Designing a minibinder against a Toprim domain-containing protein

The target is a Toprim domain-containing protein from a Candidatus Bathyarchaeota archaeon.

Target sequence: MKLSHQRKEALNELKQLLCELDKYVDVVIVEGLRDVESVKALGCTANLDVLSHTGVNDFDLADELTAKYSNVLVLTDFDEEGLNLNKRFTGILEHKGAHVETGLRLRIGRLMAQIGVYAIESLDNIADTSV

Starting binder sequence: HHHLTPAQRERRRERREDLFMERVFFKAGKAGDRIRAALEENGDSEEAEEKFREILEELIAAIEELAEEYEEEEEEEEEEEEQ

Structure prediction before any mutation:
């Protein structure tokens, strides 16, 4: 399937944003390791961590993150469960003193919607269409 | 305990707005997907028009529910800030 001009332009913009992401945030938090692989494939330059750690609850993870980092991007999927995770974890991080880049997440979500994907792990399936 | 600076209160409001907007975008995206599926099944028939109307009505109801929830959160946060 060939991408429309608008979808290809959105994909290029997303890749450019991800490759400069370390200039905007200290860390990007995704749901799991498949998501890490997908954002790396598109050129993500920021530190990455996951929500799914064996034996670590969300409050303990937030403690570790806020001890190391000031600006956090929460990049869970843009389906209903991912939005719920985003709201919950954002609340925990902000309560603990981190700044969460919710505007940047919204911008990325709009680009992903223009491309036609809603799950972070789906990004690797479309990475080679821009070549 | 709740001694927020003006900048902290603005950031709290911006965060509430961003979280609200991403849910609106999610609902709109799902409605769009359903409209495209209805076109593929029915073309531009009378059945497709009925499905479009139904999808839009459900979207409007969902957005109204989100807006009500947002207004409740806004009021709660403003009351806390006035303490």
């Amino acid at each position: 399937m060939k991408l429309s001009h608008q979808r290809k332009e959105a994909l290029n913009e997303l890749k450019q944003l991800l490759c400069e992401l370390d200039k905007y945030v200290d860390v990007v938090i995704v749901e799991g390791l498949r998501d890490v692989e997908s954002v790396k494939a598109l050129g993500c330059t920021a530190n990455l961590d996951v929500l799914s750690h064996t034996g670590v609850n969300d409050f303990d993870l937030a403690d570790e993150l806020t001890a190391k980092y000031s600006n956090v991007l929460v990049l869970t999927d843009f389906d209903e469960e991912g939005l719920n995770l985003n709201k919950r974890f954002t609340g925990i991080l902000e309560h603990k003193g981190a700044h969460v880049e919710t505007g940047l997440r919204l911008r990325i979500g709009r680009l992903m919607a223009q491309i036609g994907v809603y799950a972070i792990e789906s990004l690797d399936n479309i990475a080679d269409t821009s070549v | 305990h709740h001694h927020l600076t003006p900048a902290q209160r603005e950031r709290r409001r911006e965060r509430r707005e961003d979280l609200f907007m991403e849910r609106v975008f999610f609902k709109a995206g799902k409605a769009g997907d359903r409209i495209r599926a209805a076109l593929e099944e029915n073309g531009d028939s009378e059945e497709a028009e009925e499905k479009f109307r139904e999808i839009l009505e459900e979207l409007i109801a969902a957005i109204e529910e989100l807006a009500e929830e947002y207004e409740e959160e806004e009021e709660e946060e403003e009351e806390e800030e006035e303490q």

All structures and binding effects described here are computed predictions, not laboratory measurements.

Round 1. Arg11Ala/Glu73Pro gives a predicted loss against the starting binder, which remains the reference, meaning the best design so far. Arg11, in the binder's first helix, lies against target His99, whereas alanine only grazes target Glu94. In the second helix, proline removes the salt bridge from Glu73 to target Lys87 and may also strain the backbone. Either edit could be responsible.

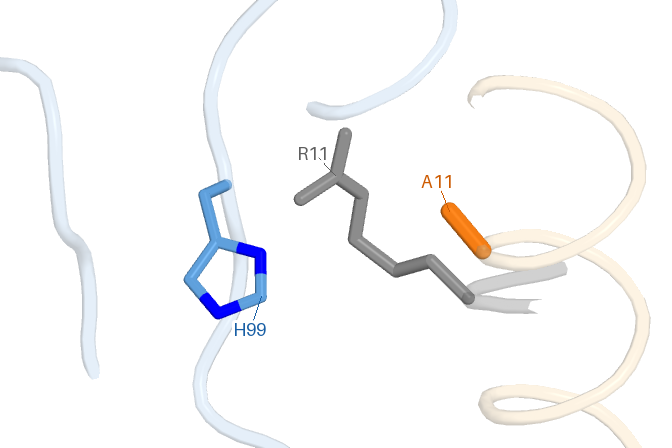
Arg11Ala near target His99, with the old side chain in gray, the new one in orange and target residues in blue. Each close-up shows one of several predicted models, with close polar atoms joined by dashes; some don't hold up in repeat predictions, and the text doesn't count them.

Round 2. Gln8Glu/Arg23Glu is expected to reduce affinity. Binder position 8 has no lasting contact with the target as either residue. Arg23, however, rests on target Leu83 and hydrogen-bonds to Asn84, while the shorter glutamate merely brushes Leu83 and Lys87. The lost arginine contacts are the likelier cause.

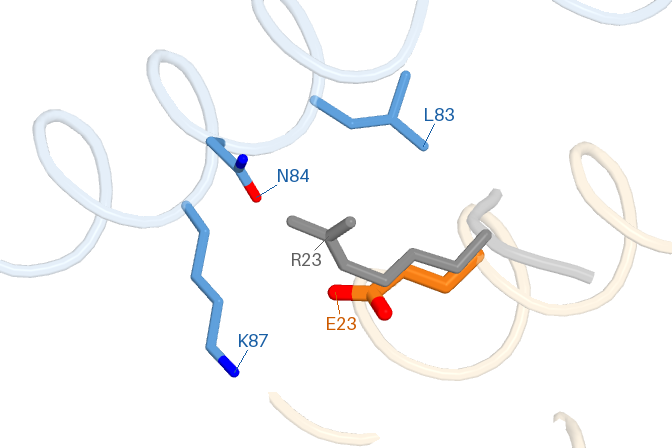
Arg23Glu with target Leu83, Asn84 and Lys87.

Round 3. With Asp18Asn/Glu22Gln, computed binding goes down. Both edits turn a first-helix acid into a neutral amide. Asn18 keeps the hydrogen bond to target Thr102 but loses the one to the Gly103 backbone. Gln22 gives up the bond to target Asn86 and exchanges a salt bridge with Arg105 for a hydrogen bond. Negative charge probably matters at one or both positions.

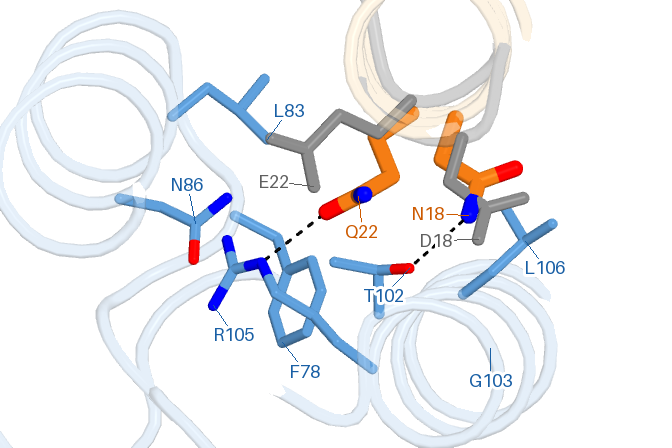
Asp18Asn/Glu22Gln with target Asn86, Thr102, Gly103 and Arg105.

Round 4. Leu19Gln brings a predicted gain and becomes the reference. Both side chains lie against target Lys87, though an amide may suit that charged neighbor better. Elsewhere on the binder, Arg11 gains a hydrogen bond to target Thr102, and Asp18 and Glu22 settle against Leu106, although Glu22 loses its bond to Asn86. The benefit may therefore come from a small shift in how the helix sits.

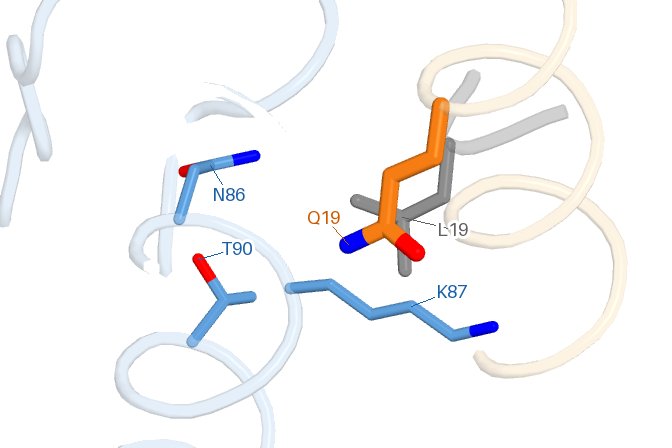
Leu19Gln with target Asn86, Lys87 and Thr90.

Round 5. Glu22Phe causes a large predicted loss, and the binder can no longer be placed reliably on the target. Glu22 fits among target Leu83, Arg105 and Leu106 and forms a salt bridge with the arginine. The leucines might seem to invite a hydrophobic residue, but phenylalanine cannot supply the charge, and its ring may be too bulky.

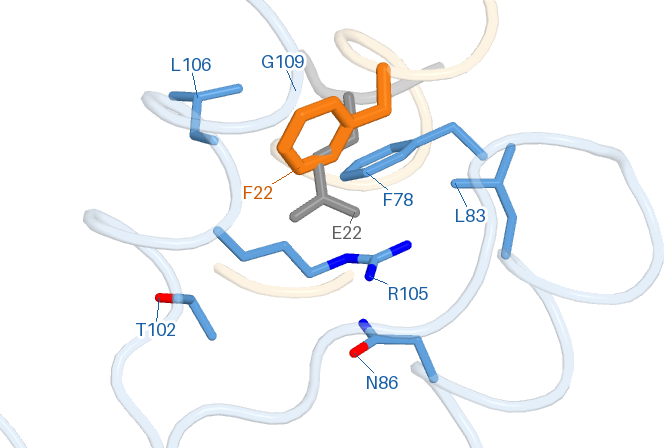
Glu22Phe with target Leu83, Asn86, Arg105 and Leu106.

Round 6. Arg23His/Asp33Pro is expected to reduce affinity sharply. In the current reference, Arg23 forms a salt bridge with target Glu80 as well as its bond to Asn84, but histidine retains only the contact with Leu83. Proline removes the hydrogen bond from Asp33 to target Tyr118 and may distort the first helix. This pairing cannot separate the two effects.

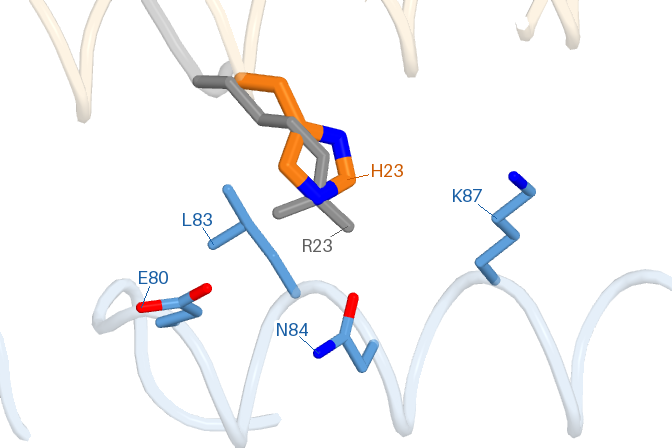
Arg23His with target Glu80, Leu83 and Asn84.

Round 7. Computed binding falls steeply with Asp18Leu/Glu22Gln, which yields no dependable bound arrangement. Leucine cannot make the hydrogen bonds that Asp18 forms with target Thr102 and Gly103, and glutamine cannot form a salt bridge with Arg105. The milder loss in round 3 suggests that a polar group at binder position 18 is valuable, although that comparison used an earlier reference.

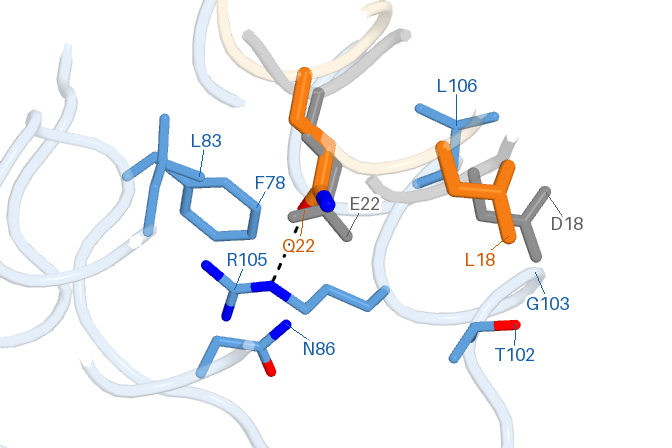
Asp18Leu/Glu22Gln with target Thr102, Gly103, Arg105 and Leu106.

Round 8. Gln19Lys/Glu73Gln produces a large predicted loss, leaving the binder's placement uncertain. Both original residues meet target Lys87, Gln19 by lying against it and Glu73 through a salt bridge. The edits add a positive charge near that lysine while removing its negative partner, so repulsion is a plausible explanation.

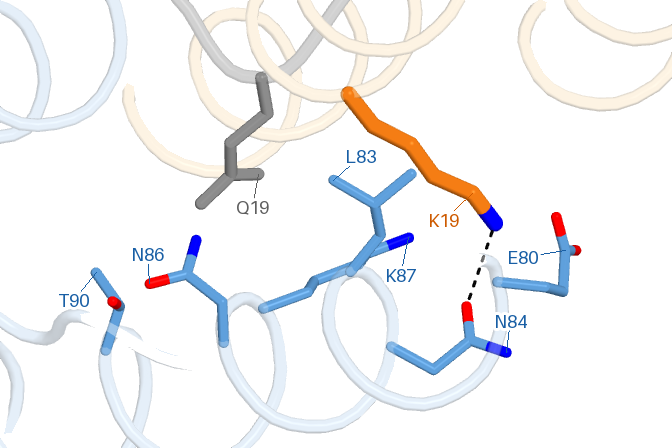
Gln19Lys with target Leu83, Asn84, Lys87 and Thr90.

Round 9. Phe25Tyr/Phe26Val is expected to enhance affinity, and both edits join the reference. Tyr25 preserves the ring's contacts with target Leu106 and Arg110. Phe26 touches target Asp79, Leu83 and Tyr118, whereas the smaller valine sits against Phe78 and Tyr118. Binder Glu22 also regains its bond to target Asn86 while leaving Leu106. Less bulk at position 26 may let the helix seat better, but neither edit is tested alone.

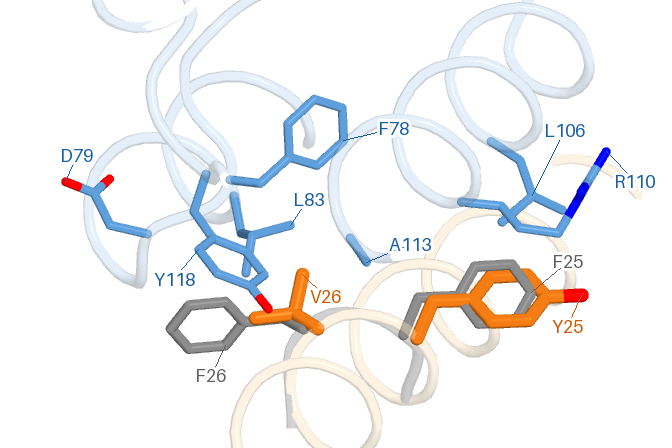
Phe25Tyr/Phe26Val with target Phe78, Leu106, Arg110 and Tyr118.

Round 10. Arg15Phe lowers computed binding. Arg15, in the first helix, runs along target Thr90 and Glu94 and forms a salt bridge with the latter. The ring touches Lys87, Thr90 and Thr102 but leaves Glu94 altogether, and binder Arg11 loses its bond to Thr102. The new aromatic contacts apparently do not make up for what is given up.

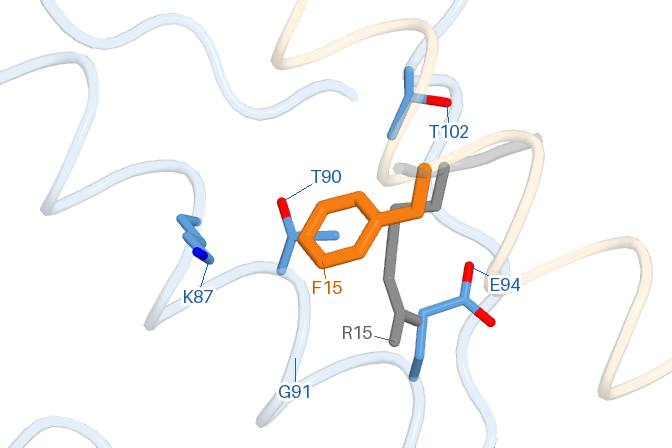
Arg15Phe with target Lys87, Thr90, Glu94 and Thr102.

Round 11. Arg23His on its own gives a large predicted loss. Histidine again touches target Leu83 without engaging Glu80 or Asn84, probably because it is shorter than arginine and mostly uncharged. Binder Val26 also slips off target Tyr118. This edit could thus account for the result of round 6 even without the proline.

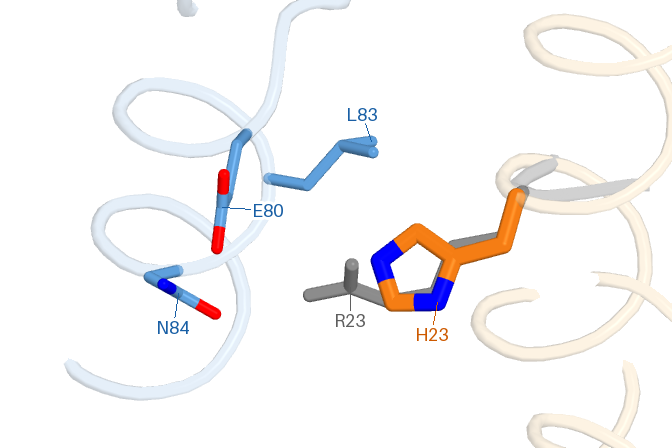
Arg23His with target Glu80, Leu83 and Asn84.

Round 12. Glu10Ala leaves computed binding essentially unchanged, and the reference keeps its glutamate. Neither residue makes a lasting contact with the target, so this first-helix position appears to contribute little to the interface.

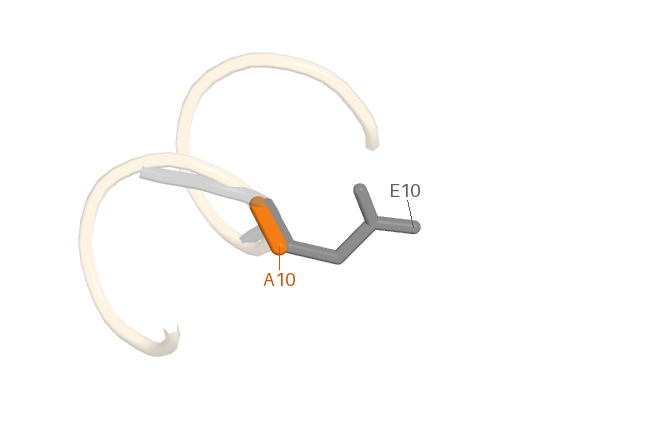
Glu10Ala, with no target residue close enough to be drawn.

Round 13. Asp18Asn/Arg23Glu results in a predicted loss. Asn18 stays against target Thr102 and Leu106 but again misses the Gly103 backbone. Glu23 keeps the Leu83 contact while losing Glu80 and Asn84. Binder Arg11 also loses its hydrogen bonds to target Val100 and Thr102. A new salt bridge from binder Asp33 to target Arg7 seems insufficient compensation.

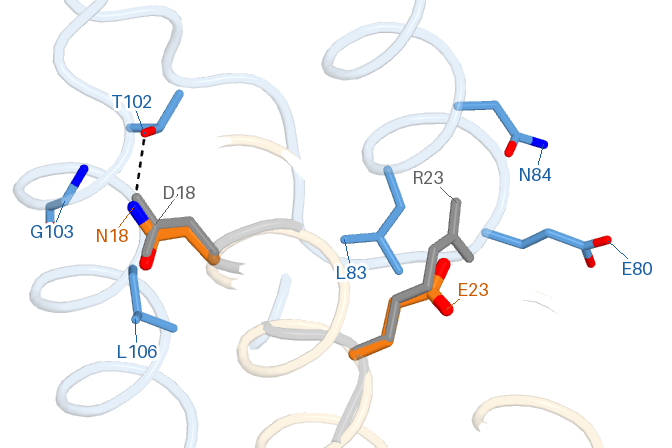
Asp18Asn/Arg23Glu with target Glu80, Asn84, Thr102 and Gly103.

Round 14. Gln19Glu/Lys30Ile is expected to reduce affinity. Glu19 lies against target Lys87 as glutamine does, without forming a salt bridge. Ile30 preserves both the side-chain contact and the backbone hydrogen bond that Lys30 makes with target Tyr118. Apart from binder Arg15 leaving target Thr90, the contacts offer little explanation.

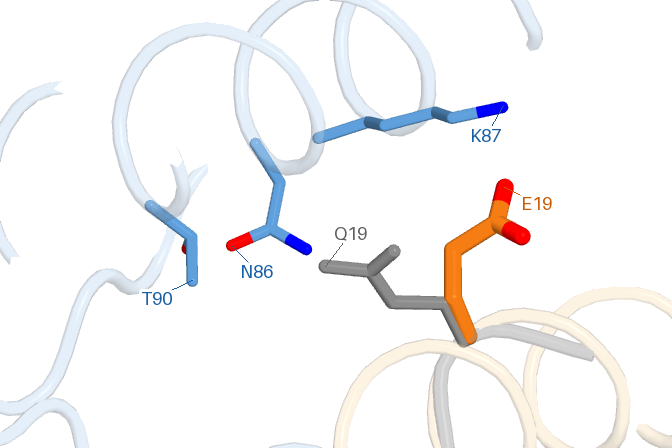
Gln19Glu with target Asn86, Lys87 and Thr90.

Round 15. Computed binding drops sharply with Arg11Lys/Asp18Glu, although both edits conserve charge. Arg11 forms a salt bridge with target Glu94, rests on His99 and hydrogen-bonds to Thr102 and the Val100 backbone. Lysine, lacking the branched guanidinium group, only skims Glu94. The longer Glu18 keeps Thr102 and Leu106 but loses the Gly103 backbone. Side-chain geometry seems to matter here, beyond charge alone.

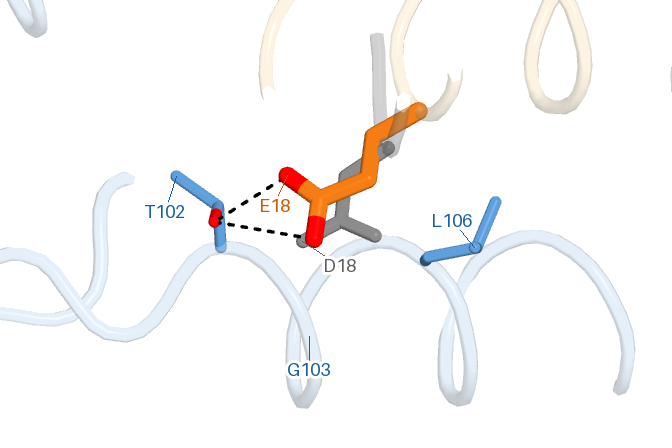
Asp18Glu with target Thr102, Gly103 and Leu106.

Round 16. Arg23Glu alone gives a predicted loss. Glutamate stays on target Leu83 and forms a salt bridge with Lys87, but the links to Glu80 and Asn84 disappear. Binder Glu73 loses its own bridge to Lys87, so the lysine has merely changed partners. The contacts do not fully explain why histidine fares worse than this charge reversal.

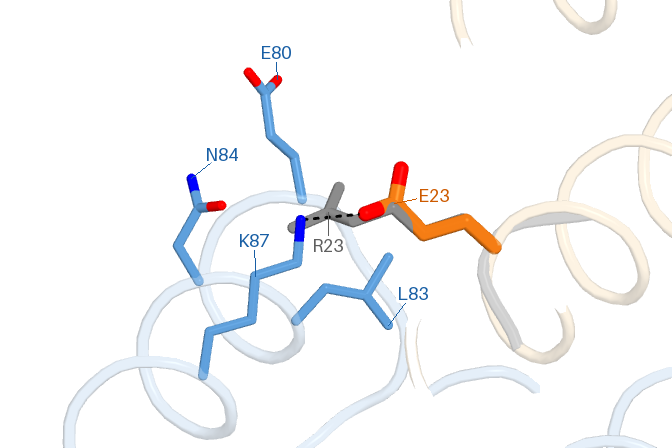
Arg23Glu with target Glu80, Leu83, Asn84 and Lys87.

Round 17. Gln19Tyr makes no appreciable difference to predicted affinity, so glutamine stays. Tyrosine keeps the contact with target Lys87, reaches Leu83 and hydrogen-bonds to Asn84. At the same time, binder Arg23 loses Glu80 and Asn84, and binder Arg15 leaves Thr90. The new contacts seem to be offset by those the neighbors surrender.

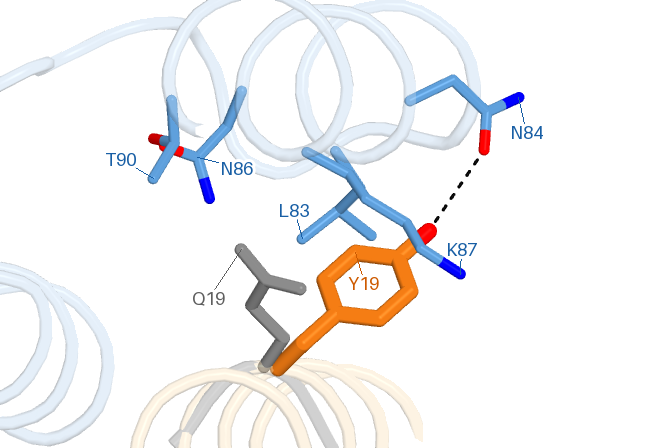
Gln19Tyr with target Leu83, Asn84 and Lys87.

Round 18. Arg15Ile/Leu39Arg yields a predicted gain and becomes the reference. Ile15 lies against target Thr90, Glu94 and Thr102. As with phenylalanine in round 10, the position's salt bridge and the bond from binder Arg11 to Thr102 are lost, but isoleucine remains in contact with Glu94, suggesting that its compact shape fits better. Binder position 39 has no lasting target contact before or after, though an indirect contribution cannot be excluded.

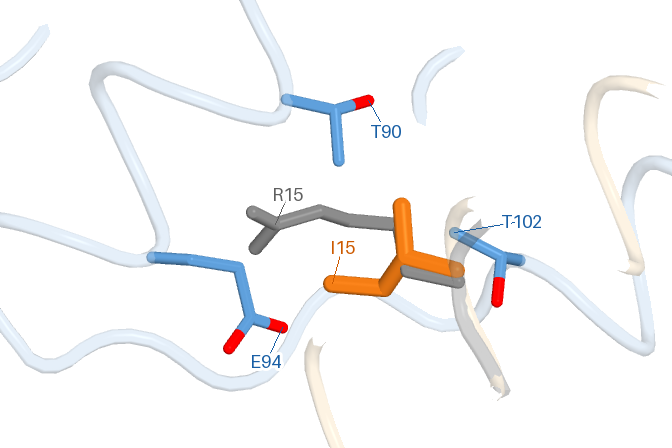
Arg15Ile with target Thr90, Glu94 and Thr102.

The best design overall carries Arg15Ile/Leu19Gln/Phe25Tyr/Phe26Val/Leu39Arg. It shows a large predicted gain over the starting binder, and its interface is modelled with confidence.

Final binder sequence: HHHLTPAQRERRREIREDQFMERVYVKAGKAGDRIRAAREENGDSEEAEEKFREILEELIAAIEELAEEYEEEEEEEEEEEEQ

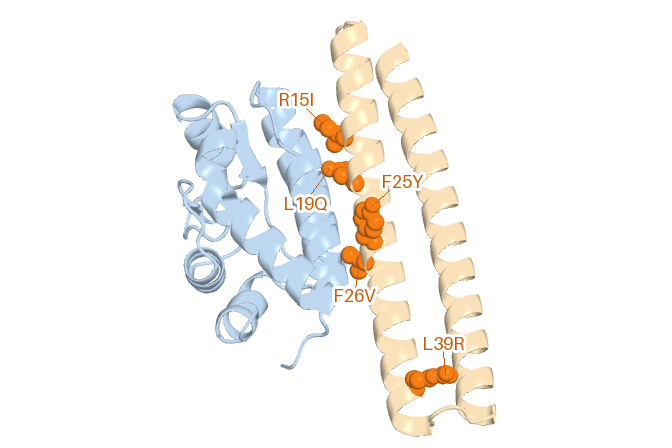
The whole final complex, with the target in pale blue, the binder in pale orange and the side chains that differ from the start as orange spheres.

For this target, the predictions favor a long binder helix with precisely placed charged groups. The clearest cases are binder Glu22, facing target Arg105 and Asn86, and binder Arg23, reaching across target Leu83 to Glu80 and Asn84. They also favor keeping Arg11 for target Glu94, His99 and Val100, Asp18 for target Thr102 and Gly103, and second-helix Glu73 for target Lys87, although these positions are only changed alongside others.

Around those anchors, the favored binder has a compact hydrophobic residue at 15 against target Thr90 and Thr102, and a neutral polar residue, glutamine or tyrosine, at 19 beside target Lys87. An aromatic ring at 25 covers target Leu106 and Arg110, with binder Met21 also on Leu106. A small hydrophobic residue at 26 meets target Phe78 and Tyr118, and binder Gly29, Lys30 and Asp33 hydrogen-bond to that same tyrosine. The support for Ile15, Tyr25 and Val26 comes from paired edits.

The predictions argue against phenylalanine at binder positions 15 and 22, and against histidine or glutamate at 23. With less certainty, they also disfavor a charge at 19, proline in the contacting helices, and even conservative replacements of Arg11 and Asp18.